Researcher: The chemical problem is how a small helical binder can grip a surface that mixes acidic side chains, exposed backbone and hydrophobic patches. The target is dihydroxy-acid dehydratase from Bacteroidota.

Its sequence is: MADIKKGTVIRGLKNANLKPFSSEEVDQHGRLLDASVNSIEGSNNIAAIMVGMAPAMHAYGTRTSTAEKIIQKGGRVLKAPIPGNPNHCLISGLELKDANNLFS

The starting minibinder, 74 residues long, is: SEEERRRLEEILAGLEEDIAFDKATRAELQEKLANPNLSPKERKHYEAFLAYVEADIRSAKRRFRVILAAYLAL

The predicted pose of the binder on its target:
Amino acid sequence: MADIKKGTVIRGLKNANLKPFSSEEVDQHGRLLDASVNSIEGSNNIAAIMVGMAPAMHAYGTRTSTAEKIIQKGGRVLKAPIPGNPNHCLISGLELKDANNLFS
Amino acid sequence: SEEERRRLEEILAGLEEDIAFDKATRAELQEKLANPNLSPKERKHYEAFLAYVEADIRSAKRRFRVILAAYLAL
Repeated sequence: MADIKKGTVIRGLKNANLKPFSSEEVDQHGRLLDASVNSIEGSNNIAAIMVGMAPAMHAYGTRTSTAEKIIQKGGRVLKAPIPGNPNHCLISGLELKDANNLFS
Repeated sequence: SEEERRRLEEILAGLEEDIAFDKATRAELQEKLANPNLSPKERKHYEAFLAYVEADIRSAKRRFRVILAAYLAL
């Protein structure tokens, strides 16, 4: 499984509360486990990164951060393509508070 | 501790509800995709949404297993 080490990381907002991540997306230590985002290694092209994001997954907009900032806070962004979305990734290891702050 | 046990129980309950909701959404999408009169554009749209829902179910189940293991170790 390959890491995204550089570039823009996009999280869709599917809820009206506009919080990027929820308390249910964490492991027992309060760190994200397999939270869905979109990214392309080394890219800052938002339109390209968003290709294949299902409309329902960003019904209330998007929030962005960078792989660099996520890694600096102890997180990882792993490539996890799914049918119709080659840019799908999973964030793990990032504390929930930091995740919501970095994607604010 | 009792506080930690309660916290993990709440997370497990929430994950069960999320998985049940996602499974209902998956069933609805599968029903829509069974329509032979679906346009190619509509089919592609529902397939993309279904792929996300299935990925979400996998992630939620993994979180459930991790939280359950921690809960049982208390």

Modeller: Every structure and binding outcome here is a computed prediction, not a measurement. Replacements are always in the binder, and I mark the target's residues as such.

Researcher: Should I worry about A48E/R63Q as a first step?

Modeller: In helix 2, Ala48 grazes target Ala54. Arg63 hydrogen-bonds to the backbone of target Glu24 and Leu33 and lies against target Glu25, Val26 and Leu33. Yes, binding is predicted to worsen greatly. No reliable pose emerges, so the starting design stays. Losing arginine's network may be the cause, but the two replacements aren't separated.

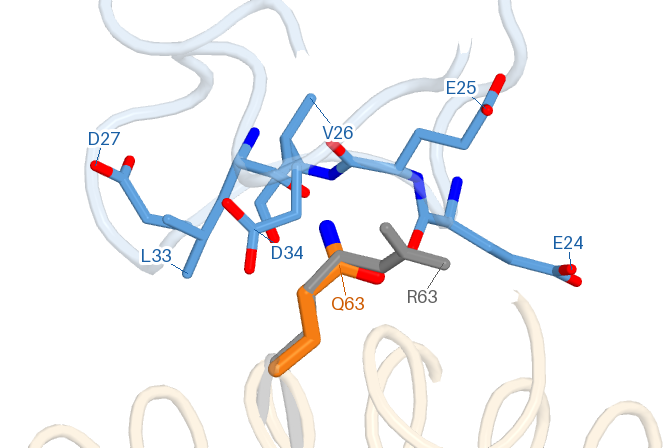
R63Q laid onto the earlier pose, with the old side chain gray, the new one orange, and target residues including Glu24 and Leu33 blue. The close-ups each come from a single predicted structure, whose polar contacts are dashed; the text goes by what most predictions agree on, which may be fewer bonds.

Researcher: Does binding get better or worse with E4Y/R62V?

Modeller: Glu4, in helix 1, has no steady partner, while Arg62, in helix 2, rests on target Asp34 and forms a salt bridge with it. Much worse, most likely. The binder can't be placed confidently. Valine cannot make that charge pair, though Tyr4 may share the blame.

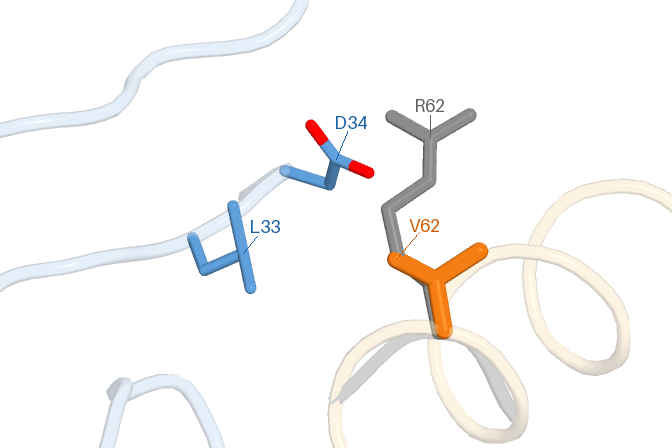
R62V laid onto the earlier pose, beside target Leu33 and Asp34.

Researcher: What happens with Y52T/R63W?

Modeller: Tyr52, in helix 2, touches target Met57, Ile82 and His88, and Arg63 holds the target's backbone. Predicted binding falls sharply, with no dependable pose. Threonine has less reach and tryptophan fewer hydrogen-bond donors, and either could matter.

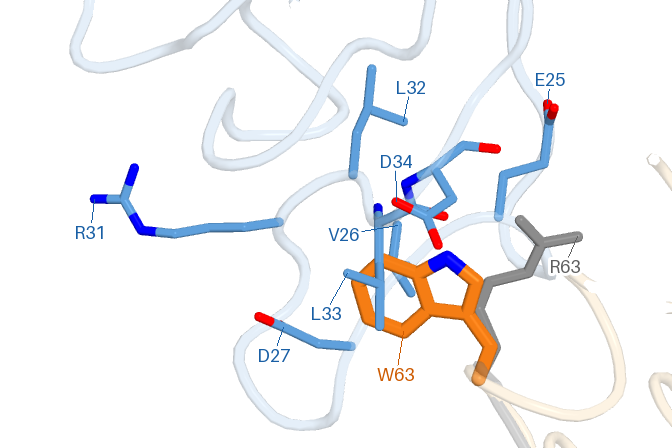
R63W laid onto the earlier pose, near target Glu25, Val26 and Leu33.

Researcher: Any binding benefit from D18E/F21E?

Modeller: Both sit in helix 1, where Asp18 is close to the like charge of target Glu24 and Phe21 has no lasting contact. Yes, a predicted benefit, and this becomes the best design so far. Glu18 only brushes target Glu24, and Glu21 has no steady partner either. The longer side chain at 18 may let its charge turn away, but neither replacement can be credited alone.

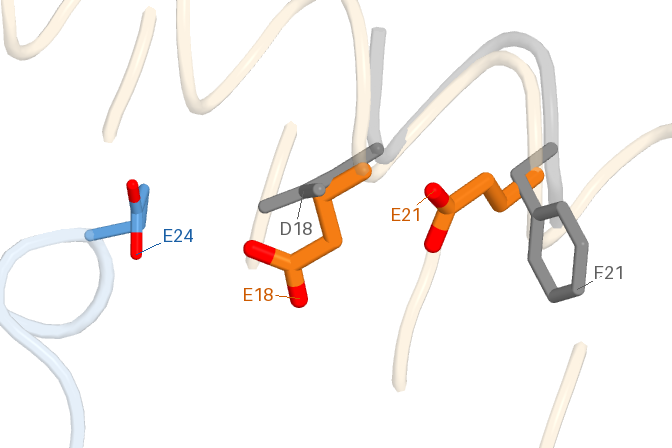
D18E/F21E, shown with target Glu24.

Researcher: Is adding Y52Q a cause for concern?

Modeller: Tyr52 now lies against target Ser36 and Met57. No, it is predicted to enhance binding, and it joins D18E/F21E in the best design so far. Gln52 hydrogen-bonds to target Ser36 and His88 while touching target Met57 and Ile82. Binder Asp56 also gains a salt bridge with target Lys14. An amide seems to suit this partly polar patch better than a ring.

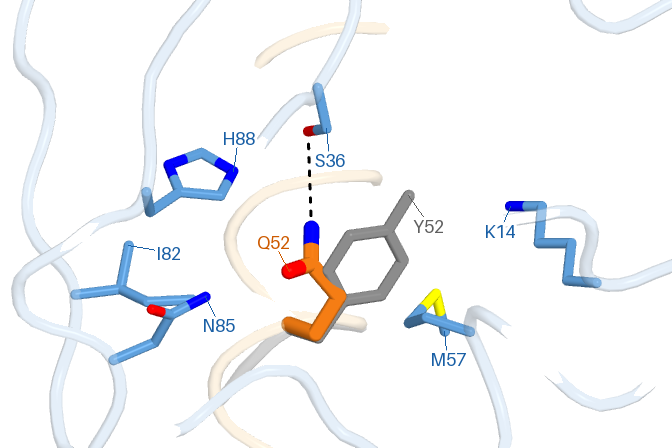
Y52Q among target Lys14, Ser36, Met57, Ile82 and His88.

Researcher: Is A55S/I67Y better or worse than that?

Modeller: In helix 2, Ala55 sits on target Ile82, and Ile67 on target Asp27 and Gln28. Worse, most likely. Tyr67 keeps those partners and bonds to the backbone of target Val26 and Asp27, while Ser55 only skims its neighbours. Binder Arg7 loses its backbone bond to target Gln28, and binder Leu15 and Phe49 lose some packing. The new bonds may come at the cost of the wider fit.

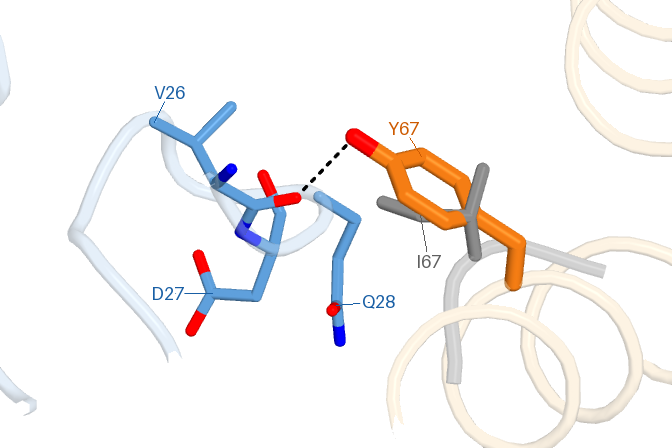
I67Y beside target Val26, Asp27 and Gln28.

Researcher: What does R63K do to binding?

Modeller: Arg63 now bonds to the backbone of target Glu24, Leu33 and Asp34. Modelled binding decreases greatly. Lys63 touches target Glu25 and Leu33 but makes none of those bonds, and binder Gln52 loses target Ile82 and His88. Since the charge is unchanged, arginine's branched array of hydrogen-bond donors is probably what counts.

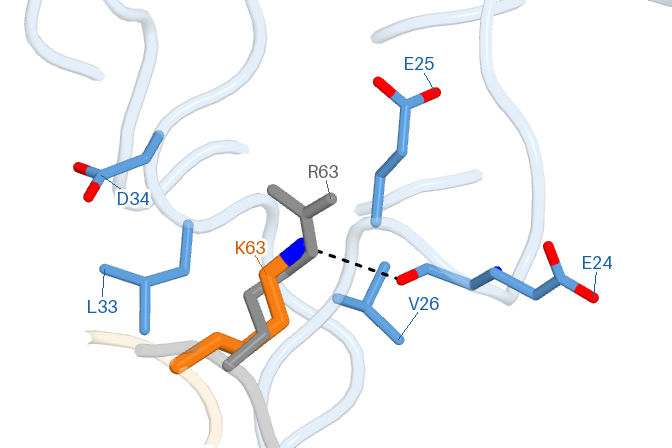
R63K with target Glu24, Glu25, Val26, Leu33 and Asp34.

Researcher: Is anything gained from Q52V/A55G?

Modeller: Gln52 bonds to target Ser36 and His88, and both it and Ala55 touch target Ile82. Nothing, as the pair is a large predicted liability, without a trustworthy pose. Valine's side chain can't hydrogen-bond and glycine tends to loosen helices, so both could contribute.

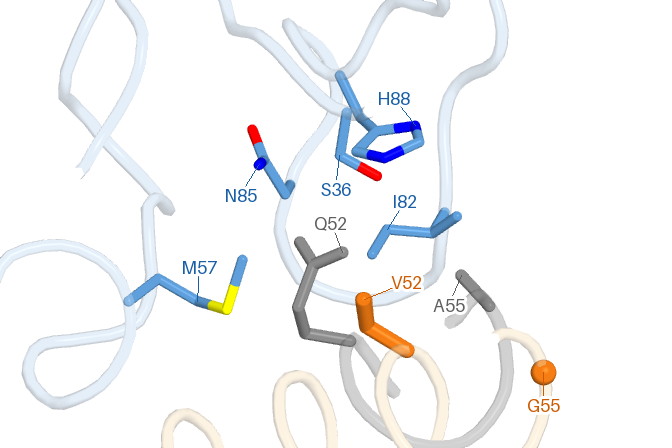
Q52V/A55G near target Ser36, Met57, Ile82 and His88.

Researcher: Should A70L worry me?

Modeller: Ala70, late in helix 2, rests against target Gln28. Yes, binding is predicted to be far worse. No convincing complex forms, perhaps because there is room only for a small side chain.

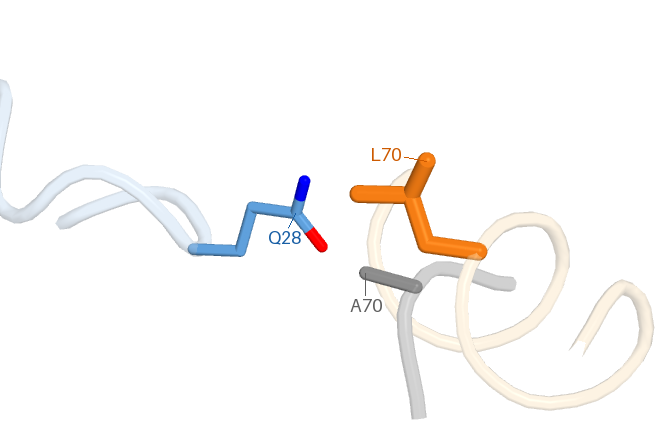
A70L beside target Gln28.

Researcher: Which way does binding go with L15M/Q52K?

Modeller: Leu15, in helix 1, leans on target Glu24, and Gln52 bonds to target Ser36 and His88. Far worse, by prediction, with the pose left uncertain. Lysine can't accept a hydrogen bond as glutamine can, though the part played by Met15 is unknown.

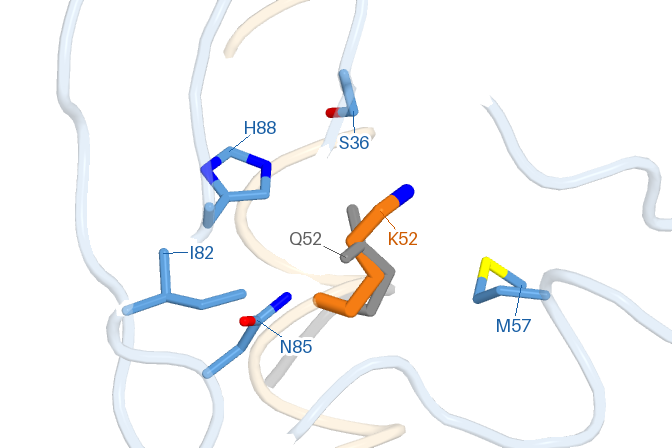
Q52K among target Ser36, Met57, Ile82 and His88.

Researcher: What happens if V66F goes in?

Modeller: Val66, in helix 2, makes a hydrophobic contact with target Leu33. Predicted binding decreases. Phe66 keeps that contact, but hydrogen bonds disappear between binder Gln52 and target His88, and between binder Arg63 and target Asp34. The ring may nudge the helix out of place.

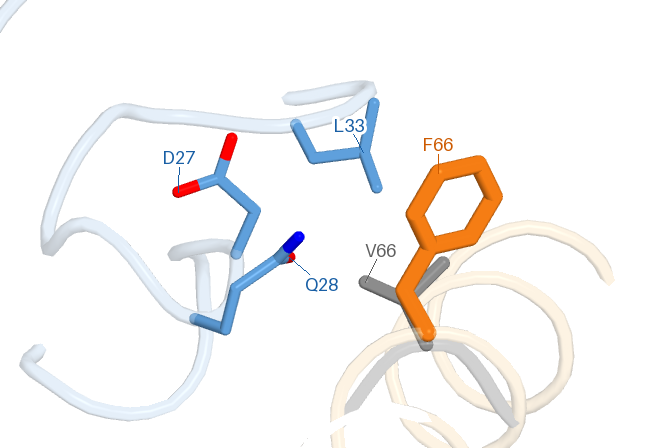
V66F with target Asp27, Gln28 and Leu33.

Researcher: Any benefit from E18L?

Modeller: Glu18 only brushes target Glu24. No benefit and no harm are predicted, so Glu18 stays. Leu18 settles against target Glu24, which suggests that this position needs no charge and gains little from extra packing.

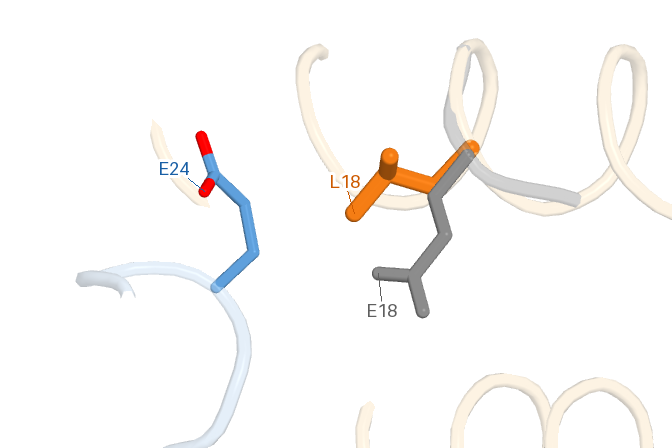
E18L beside target Glu24.

Researcher: Need I be concerned about H45F?

Modeller: His45, in helix 2, lies on target Pro55. No, it seems to leave predicted binding alone, and it isn't kept. Phe45 covers the same proline, and binder Ala48 gains contact with target Ala54. Apparently either ring serves.

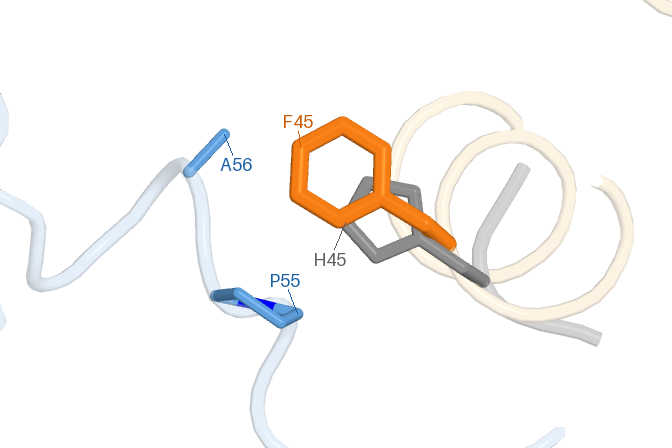
H45F next to target Pro55 and Ala56.

Researcher: Is H45M better or worse?

Modeller: Again the starting contact is His45 on target Pro55. Most likely neither, so histidine remains. Met45 scarcely reaches the proline, while binder Ala48 again meets target Ala54. Even a ring looks optional here.

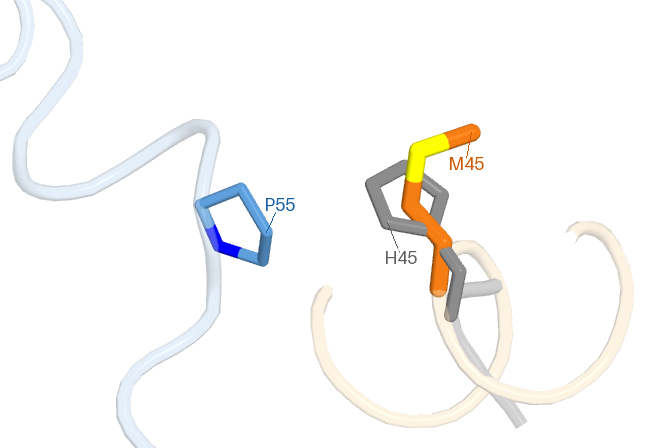
H45M next to target Pro55.

Researcher: What becomes of binding with R62L/R63V?

Modeller: Arg62 pairs with target Asp34, and Arg63 bonds to the target backbone nearby. Computed binding drops steeply, and no pose is dependable. Hydrocarbon side chains can supply neither interaction, which probably explains it, though their separate costs are unknown.

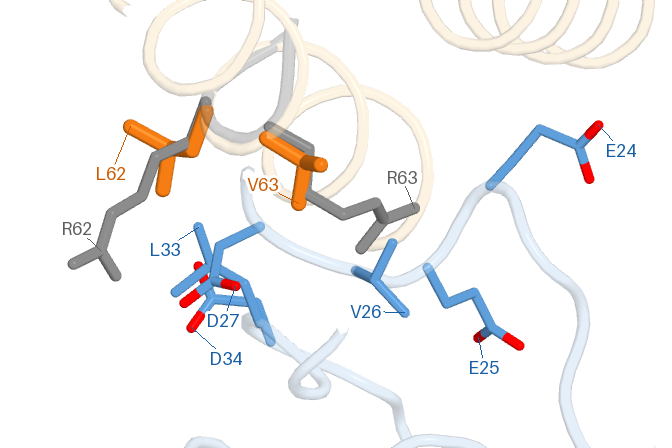
R62L/R63V with target residues including Glu24, Leu33 and Asp34.

Researcher: Does I67R bring any benefit?

Modeller: Ile67 lies against target Asp27 and Gln28. None, as it is a severe predicted liability, with no clear placement for the binder. Despite the acid nearby, compact packing may matter more here than a positive charge.

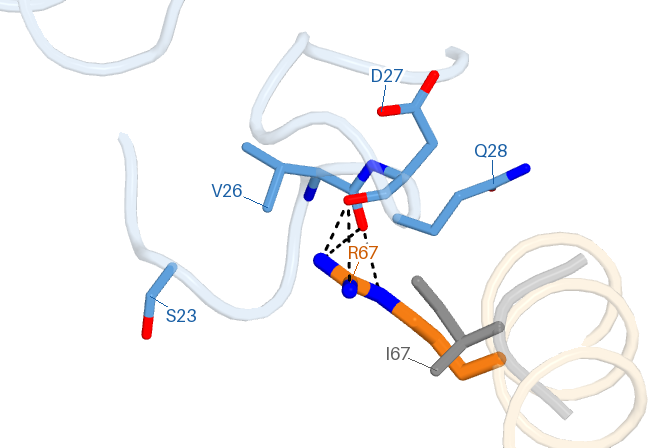
I67R near target Ser23, Val26, Asp27 and Gln28.

Researcher: Should I worry about S59D?

Modeller: Ser59, in helix 2, hydrogen-bonds to the backbone of target Asp34. Yes, binding is predicted to worsen. Asp59 touches that residue without the bond, bringing two negative charges together, and binder Gln52, Arg62 and Arg63 lose contacts. Repulsion and the missing bond are the likely causes.

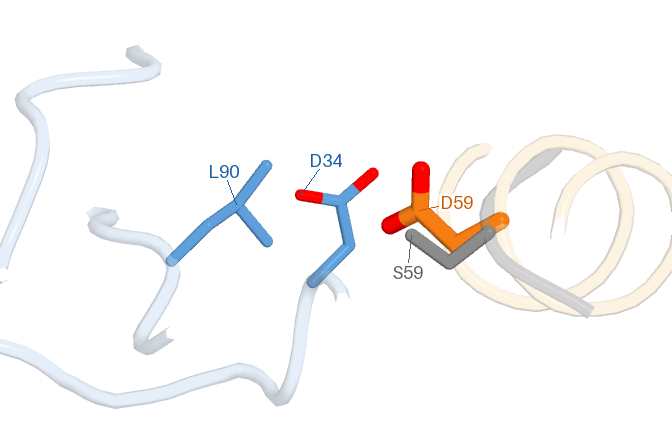
S59D with target Asp34 and Leu90.

Researcher: Which design is best overall?

Modeller: The one carrying D18E/F21E/Y52Q, whose interface is confidently modelled and whose predicted binding is far better than the start's.

Its sequence is: SEEERRRLEEILAGLEEEIAEDKATRAELQEKLANPNLSPKERKHYEAFLAQVEADIRSAKRRFRVILAAYLAL

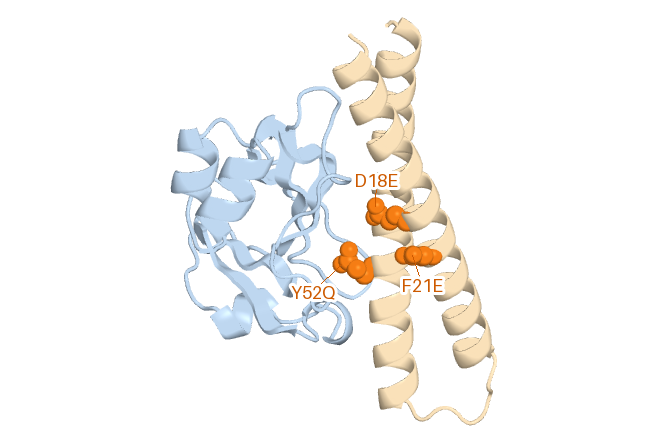
The final complex, with the target pale blue, the binder pale orange, and the D18E/F21E/Y52Q side chains as orange spheres.

Researcher: What does this target want from a binder?

Modeller: The predictions favor a polar core on helix 2: Arg63 and Ser59 bonding to target backbone, Gln52 bonding to target Ser36 and His88, Arg62 pairing with target Asp34, and Asp56 pairing with target Lys14. Around it they favor compact nonpolar side chains at binder positions 66, 67 and 70, and possibly 55. Position 45 tolerates histidine, phenylalanine or methionine, and glutamate or leucine serves at 18. They argue against replacing Arg63, even with lysine, adding bulk at 66 or 70, putting arginine at 67, or placing an acid at 59 beside target Asp34.